Designing a minibinder for Listeria ferrous iron transport protein A

An exposed strand edge poses a chemical problem: its backbone can hydrogen-bond with water as readily as with a binder, so a partner must also suit the side chains around it. On Listeria ferrous iron transport protein A, those are a mixture of hydrophobic, polar and charged groups.

Target sequence: MSKQLNQAVIGEYVTITSLHITNPKLEKRLLSLGCKEGCEICIKQKGLFGGPCTFETKGQYISIRNCDACDIMVEVR

Starting 80-residue minibinder: GLEKEEIKKVIKEAIEQLQRIIKESEDKNKIFTVIFEIDGKSYDLTFRIDKNGPRIIIRYDNYEKEIIIKNISEILIFLQ

Predicted complex (target, then binder):
């Protein structure tokens, strides 16, 4: 059920269940962009070999490193 | 140190992803934020396209700068 954001597939709608990111500046920025627990996101693009993971939420697109996406837990809707 | 080259690679991949999204979308307005860390420093780039045209907002530590650009492709040339 719950999985890391980097494990979600392109086109999948998921809800953030946990956001405990090792990089505190990234966590603060994601929260300011509206990416918090309960937020629905859709995976749009995934880079090869650990490249950035891009998702859409609240009318915007956000791209983060694959290793940072591992810190975000999501649940398929 | 090849931190500048690492930054260029991250940004290039993200811009290529953004370009694919833009080509397949009917929505004129896009906000695309790329957040990454190199050598312990956090970088945040926001690409904004609206009725006033495309621009980049660069955030690094306590620094923020807005740069107006002609189009998204111009960024890839700049990164070379």
């Amino acid at each position: 059920m719950s999985k890391q954001l980097n494990q979600a597939v392109i086109g999948e709608y998921v809800t953030i269940t946990s956001l405990h990111i090792t990089n505190p500046k990234l966590e603060k920025r994601l929260l300011s962009l509206g990416c918090k627990e309960g937020c629905e996101i859709c995976i749009k693009q995934k880079g090869l070999f650990g490249g950035p993971c891009t998702f859409e939420t609240k009318g915007q697109y956000i791209s983060i490193r694959n290793c940072d996406a591992c810190d975000i837990m999501v649940e398929v809707r | 140190g090849l931190e500048k080259e690492e930054i260029k690679k991250v940004i290039k991949e993200a811009i290529e992803q953004l370009q694919r999204i833009i080509k397949e979308s009917e929505d004129k307005n896009k906000i695309f934020t790329v957040i990454f860390e190199i050598d312990g420093k956090s970088y945040d780039l926001t690409f904004r396209i609206d009725k006033n045209g495309p621009r980049i907002i660069i955030r690094y530590d306590n620094y923020e700068k807005e740069i107006i650009i002609k189009n998204i492709s111009e960024i890839l040339i700049f990164l070379q």

Nothing here comes from experiment; every structure and binding effect is a computed prediction. Each candidate carries mutations made on the parent, the best design so far, and only a candidate that outperforms it passes them on. At the start, the binder's first strand pairs with the target backbone at Y61 and S63, flanked by the binder's first helix and second strand.

Q: A candidate changes Q to H at position 17, D to E at position 44 and D to R at position 61. Binder Q17 touches target Q45 and hydrogen-bonds to target T54 and the P52 backbone, while binder D44 and D61 form salt bridges with target R29 and K25, respectively. How does it fare?

A: It underperforms badly in silico. The glutamate keeps its bridge, but the histidine touches only target P52, and the arginine lies near target K25. Trading attraction for repulsion may contribute, though no mutation is isolated.

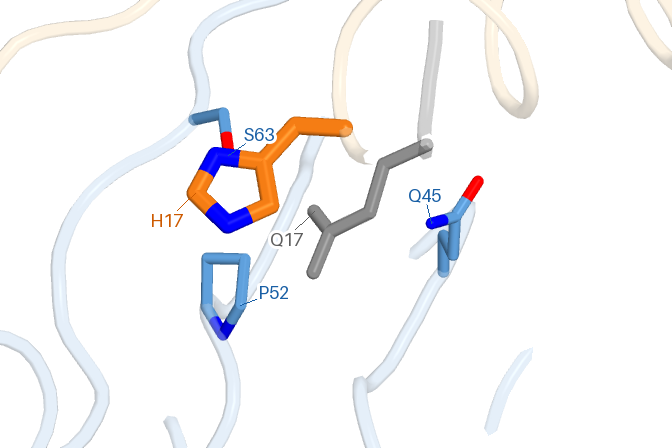
Q to H at position 17, old binder overlaid on the new pose, with the old side chain gray, the new orange, and target Q45, P52 and S63 blue. Only one of the repeated predictions is pictured each time, with dashes for its possible hydrogen bonds; a bond that most other predictions lack is treated as absent in the text.

Q: What follows from D replacing the same glutamine, Q to D at position 17, where the first helix meets target Q45, P52 and T54?

A: The candidate underperforms in silico. Aspartate only grazes target Q45 and T54, and the hydrogen bonds disappear. It is probably too short to reach its partners.

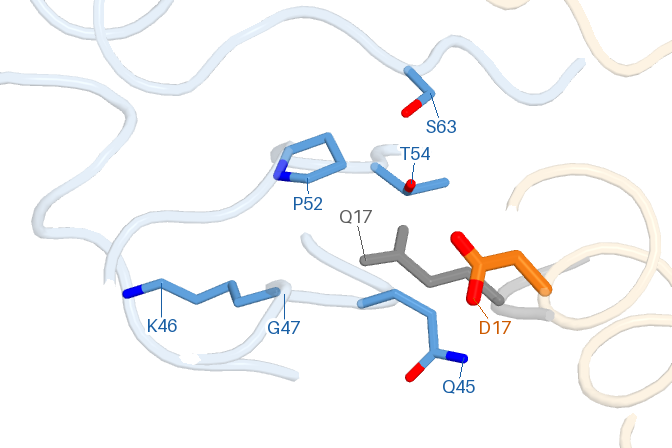
Q to D at position 17, with target Q45, P52 and T54.

Q: Binder T33 touches target L33 and pairs with the target strand, V34 touches target S63, and R59 lies near the like-charged target R29. What about T to L at position 33, V to T at position 34 and R to T at position 59?

A: This set underperforms by a wide margin in silico. No reliable placement emerges, so contacts cannot explain the result, although leucine might crowd the paired strands.

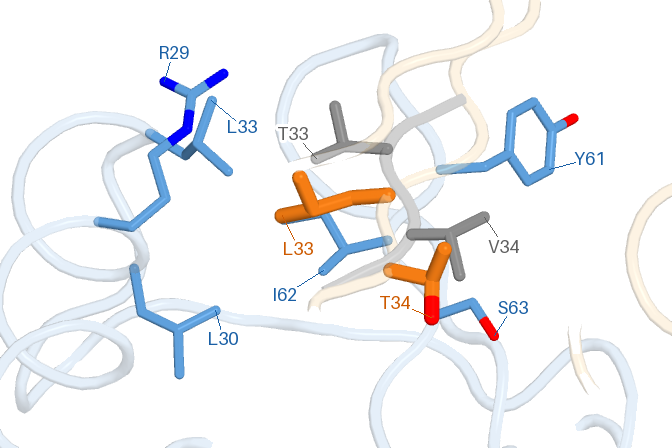
T to L at position 33 and V to T at position 34, overlaid on the parent's pose, with target L33, Y61 and S63.

Q: Binder V10, in the first helix, has no lasting contact with the target. What does V to H at position 10 do?

A: It outperforms in silico and becomes the parent. Histidine rests against target P52 and R65, and binder I35 gains contact with target L30 and I64, though a few other contacts lapse. The larger ring seems to span a gap that valine cannot.

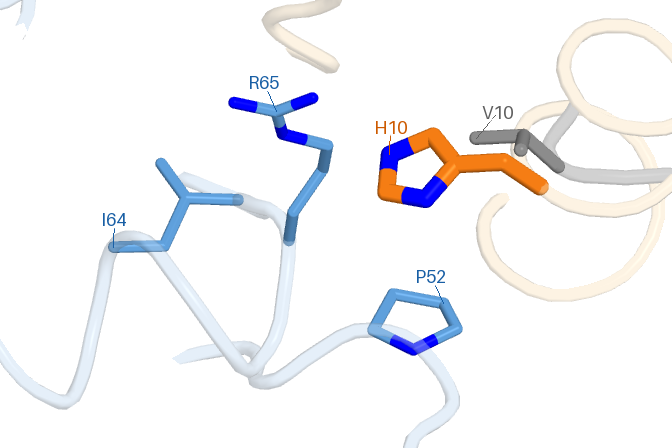
V to H at position 10, with target P52, I64 and R65.

Q: Consider Q to H at position 17, K to I at position 30 and S to A at position 42. The glutamine meets target Q45, P52 and T54, the lysine target Y61, and the serine target K25. What is the result?

A: The trio outperforms the parent in silico and is carried forward. Histidine keeps the hydrogen bond to target T54 and spreads across target Q45, K46 and P52. Isoleucine lies against target Y61, and alanine adds target L26. Better nonpolar packing is plausible, but the credit cannot be divided.

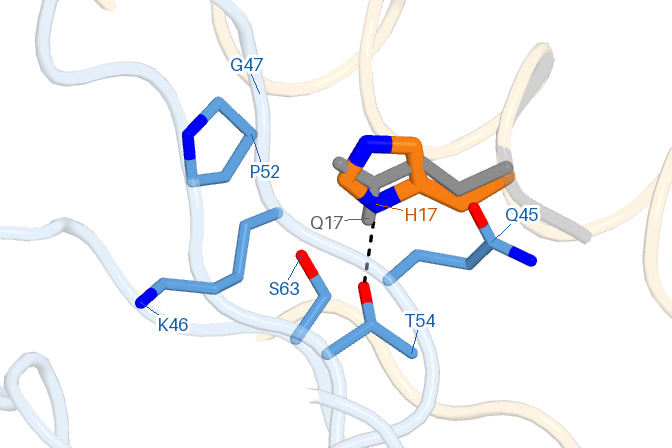
Q to H at position 17, with target Q45, K46, P52 and T54.

Q: Binder A14, on the first helix, just brushes target P52 and S63. How does A to E at position 14 compare?

A: In silico, it underperforms heavily. Glutamate hydrogen-bonds to target T54 and touches target S63, but binder H17 loses target K46 and P52. A long, charged group here probably displaces its neighbour and is costly to strip of water.

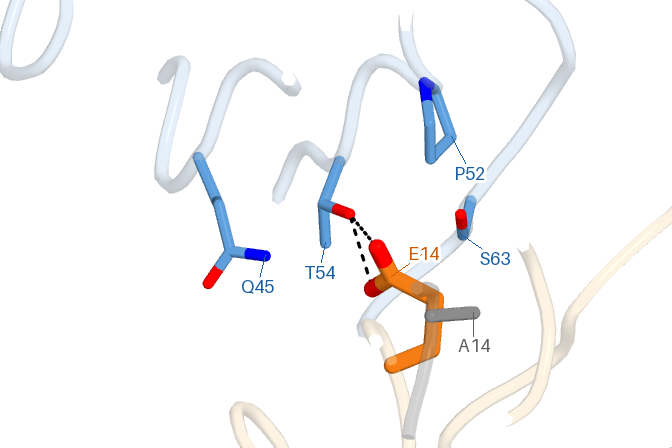
A to E at position 14, with target Q45, P52, T54 and S63.

Q: Binder I21 touches target Y61, E37 hydrogen-bonds to target N23 and bridges to target R65, and D61 now has no steady partner. What comes of I to V at position 21, E to Q at position 37 and D to Y at position 61?

A: Together they underperform in silico. Valine keeps its contact and tyrosine skims target K25. Glutamine hydrogen-bonds to target N23 and D68 but cannot form the salt bridge, a likely source of the loss.

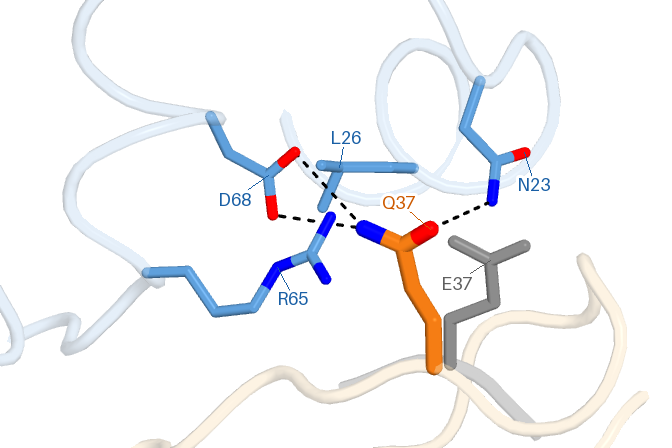
E to Q at position 37, with target N23, R65 and D68.

Q: Along the first helix, binder E13 touches target P52, R20 hydrogen-bonds to target Q45, and I21 meets target Y61. What about E to Q at position 13, R to Y at position 20 and I to M at position 21?

A: The candidate roughly matches the parent in silico and is set aside. Glutamine bonds to the backbone of target L48, methionine adds target K44 and Q45, and tyrosine touches target Q45 without a hydrogen bond. Gains and losses may cancel.

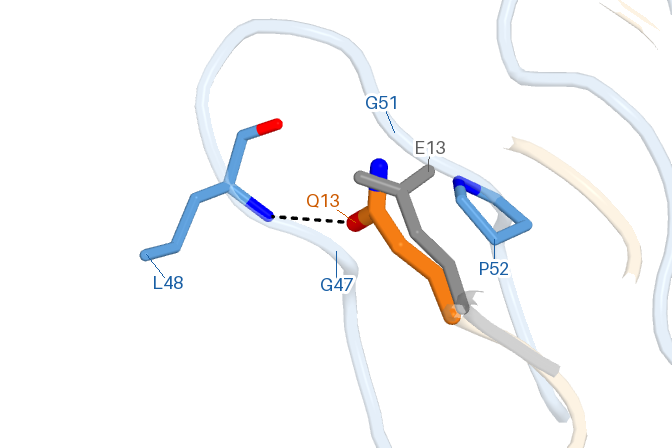
E to Q at position 13, with target L48 and P52.

Q: Take I to K at position 21, T to I at position 33 and E to Y at position 37. The old residues engage target Y61, the target strand's backbone, and target N23 and R65, respectively. What happens?

A: It underperforms severely in silico. The binder shifts and the strands slip out of register, with binder N29 and I31 now pairing with target Y61 and S63. The new isoleucine meets target L26 and R29, while lysine and tyrosine make only glancing contact. Added bulk at 33 and the lost salt bridge are both plausible causes.

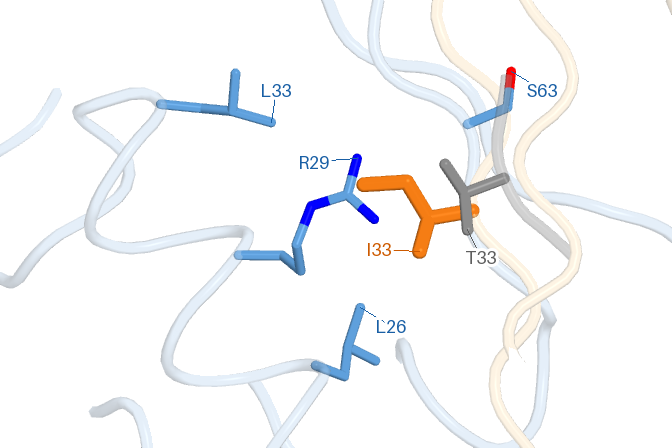
T to I at position 33, old binder overlaid on the new pose, with target L26, R29, L33 and S63.

Q: Binder H17 covers target Q45, K46, P52 and T54, F32 lies on target T54, Y61 and S63, and binder Y60 has no steady contact. How do H to E at position 17, F to L at position 32 and Y to E at position 60 fare?

A: They underperform in silico. Position 17 retains only target Q45 and T54, leucine retains only target Y61, and position 60 stays unengaged. Removing both rings probably leaves this face less well covered.

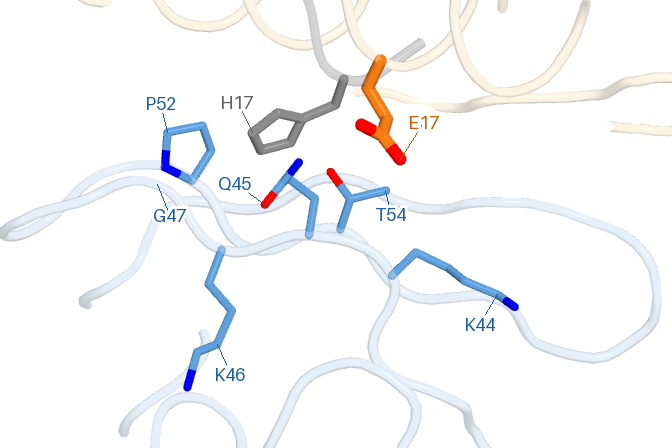
H to E at position 17, with target Q45, K46, P52 and T54.

Q: Binder D61 sits in a loop with no lasting target contact. What is the effect of D to R at position 61 alone?

A: Performance is about level in silico, so the parent stays. Arginine finds no partner either. Charge here seems unimportant in this parent, which has no bridge to target K25 to lose.

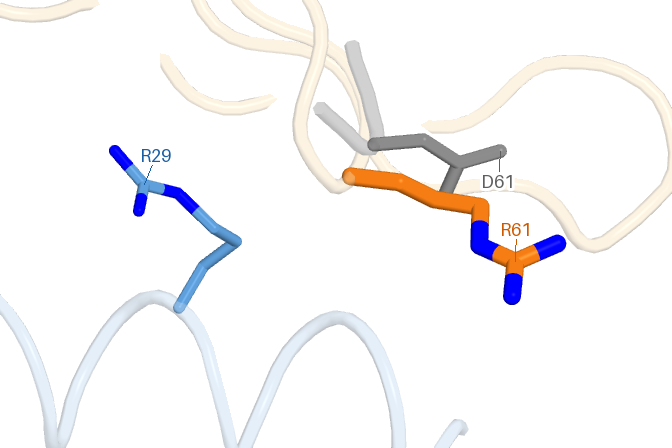
D to R at position 61, with target R29.

Q: Binder E37, on the first strand, engages target N23 and R65. What does E to D at position 37 do?

A: It roughly ties in silico and is not kept. Aspartate preserves the hydrogen bond and salt bridge, despite lying near the acidic target D68. Charge appears to matter more than length.

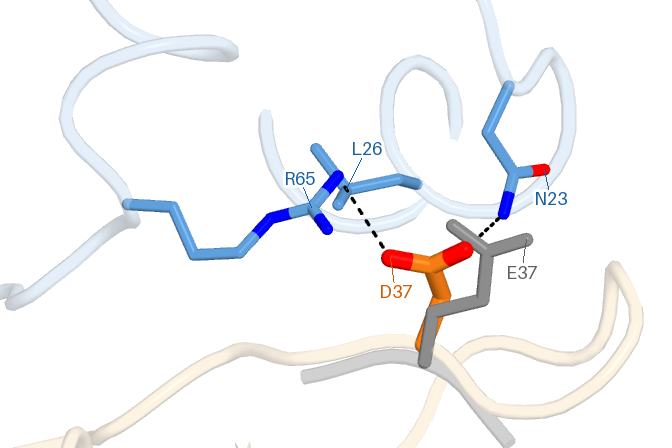
E to D at position 37, with target N23, L26 and R65.

Q: A candidate combines H to Q at position 17, E to R at position 37 and D to Y at position 44. The histidine bonds to target T54, and the acids bridge to target R65 and R29, respectively. How does it compare?

A: It greatly underperforms in silico, and its position on the target is too uncertain for contacts to be read. Repulsion between the new arginine and target R65 is one possible cause.

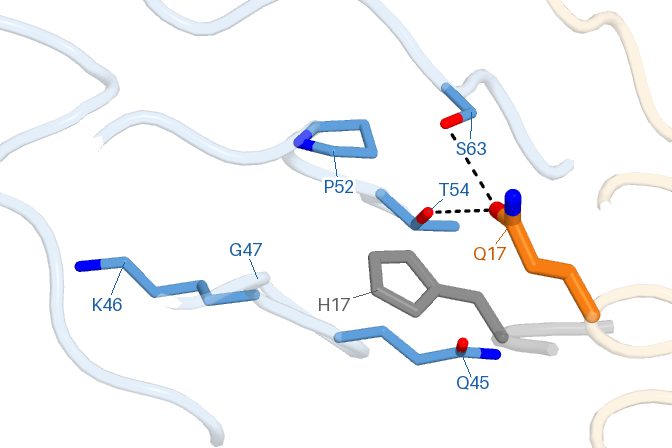
H to Q at position 17, with target Q45, K46, P52 and T54.

Q: Binder I31 touches target Q60 and pairs with the backbone of target Y61. What follows from I to V at position 31?

A: Little changes in silico, and the parent remains. Valine makes the same contacts, suggesting that isoleucine's extra carbon adds little.

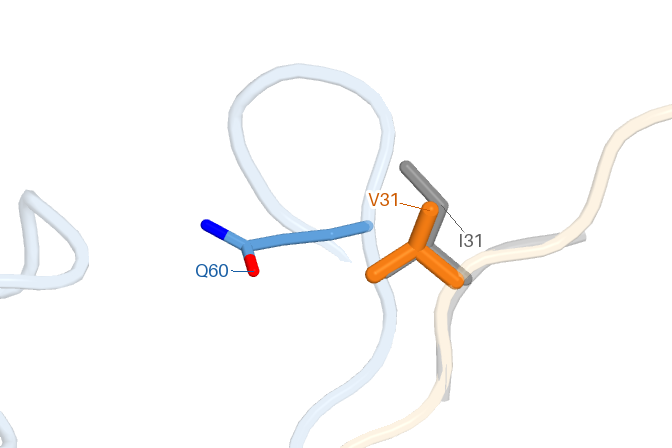
I to V at position 31, with target Q60.

Q: Binder V34 rests on target S63, while binder E24 and R59 graze target Q45 and R29. What about E to D at position 24, V to Y at position 34 and R to Y at position 59?

A: This combination underperforms sharply in silico. Aspartate has no steady contact, binder Y34 covers target P52 and S63, and binder Y59 meets target R29. Binder H10 loses target P52, S63 and I64, so the tyrosine at 34 may displace it without making up the loss.

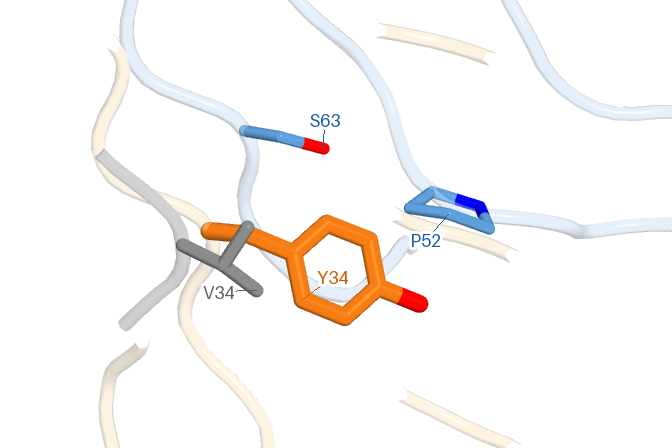
V to Y at position 34, with target P52 and S63.

Q: Next come E to K at position 24, D to H at position 39 and I to V at position 72. The glutamate skims target Q45, and the others, in a loop and the second helix, have no steady partner. What results?

A: The candidate is about even with the parent in silico and is dropped. None of the new side chains engages the target, which probably explains the tolerance.

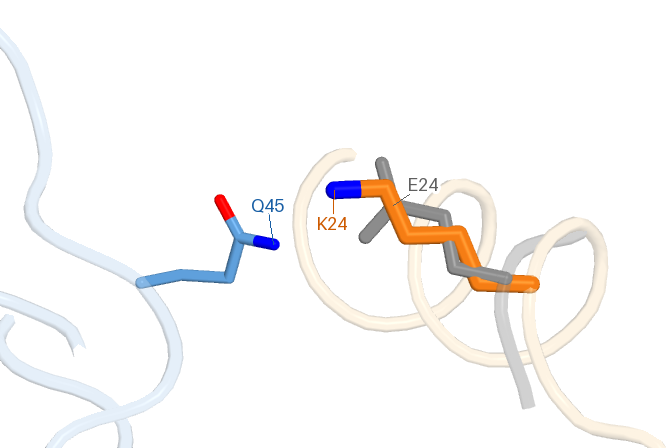
E to K at position 24, with target Q45.

Q: Binder R20 touches and hydrogen-bonds to target Q45. How does R to Y at position 20 fare alone?

A: It neither outperforms nor underperforms appreciably in silico, so arginine stays. Tyrosine keeps the packing without the hydrogen bond, implying that this bond is worth little.

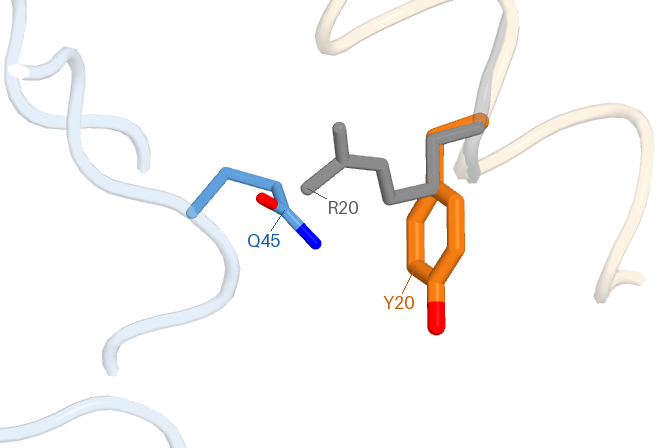
R to Y at position 20, with target Q45.

Q: Binder V34 lies against target S63. What comes of V to H at position 34?

A: The result in silico is a near tie, and valine is retained. Histidine touches target P52 and hydrogen-bonds to the side chain and backbone of target S63, while binder H10 loses both partners. The histidines seem to compete for one site.

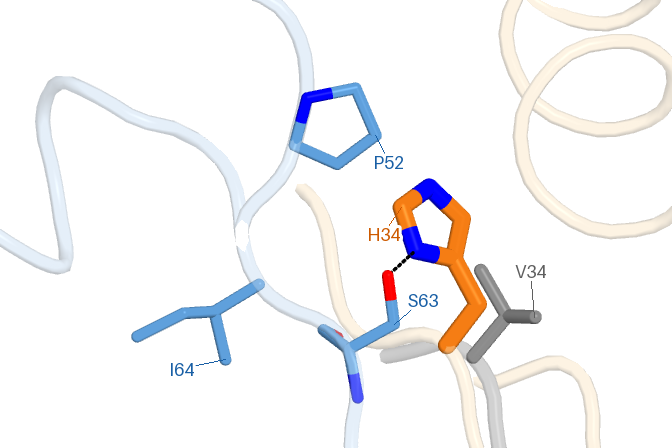
V to H at position 34, with target P52, S63 and I64.

Q: Binder I31 and T33 pair with the target strand, I31 also touches target Q60, and binder D44 bridges to target R29. What about I to T at position 31, T to S at position 33 and D to Q at position 44?

A: This candidate outperforms in silico and becomes the parent. Threonine and serine preserve the strand pairing, while glutamine gives up the salt bridge and lies against target R29 and L33. A smaller residue at 33 may leave room for that packing, but no mutation is tested alone.

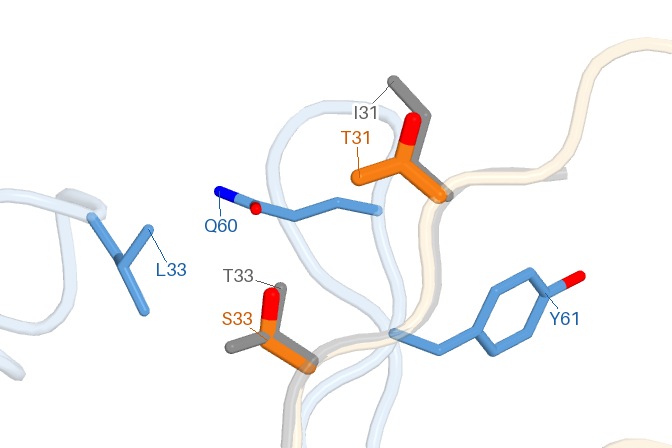
T to S at position 33 and I to T at position 31, with target L33, Q60 and Y61.

That candidate is the best overall and far outperforms the starting design in silico. Its mutated residues are H10, H17, I30, T31, S33, A42 and Q44, and its interface is predicted with confidence.

Final sequence: GLEKEEIKKHIKEAIEHLQRIIKESEDKNITFSVIFEIDGKAYQLTFRIDKNGPRIIIRYDNYEKEIIIKNISEILIFLQ

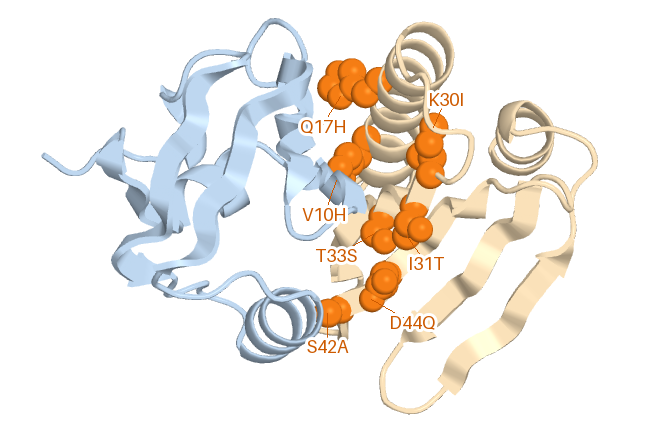
The final complex, with the target pale blue, the binder pale orange, and side chains that differ from the start as orange spheres.

The predictions favor a binder whose backbone at positions 31, 33 and 35 pairs with target Y61 and S63. Small polar side chains serve at 31 and 33, while hydrophobic I35 meets target L26, R29, L33 and I64. An aromatic ring at 32 and nonpolar residues at 21 and 30 cover target Y61. On the helix, the predictions favor histidine at 10 and 17, both against target P52, though only the gain at 10 is isolated. They also favor an acid of either length at 37, facing target R65. Alanine at 42 and glutamine at 44 suit the modelled packing against the target helix, where a salt bridge to R29 appears dispensable.

The predictions argue against glutamate at 14, where alanine fits, and against acids at 17. With less certainty, because these mutations come in groups, they also disfavor larger hydrophobic residues at 33, tyrosine at 34 and loss of the negative charge at 37. A new contact is not expected to help if it displaces an equally useful one.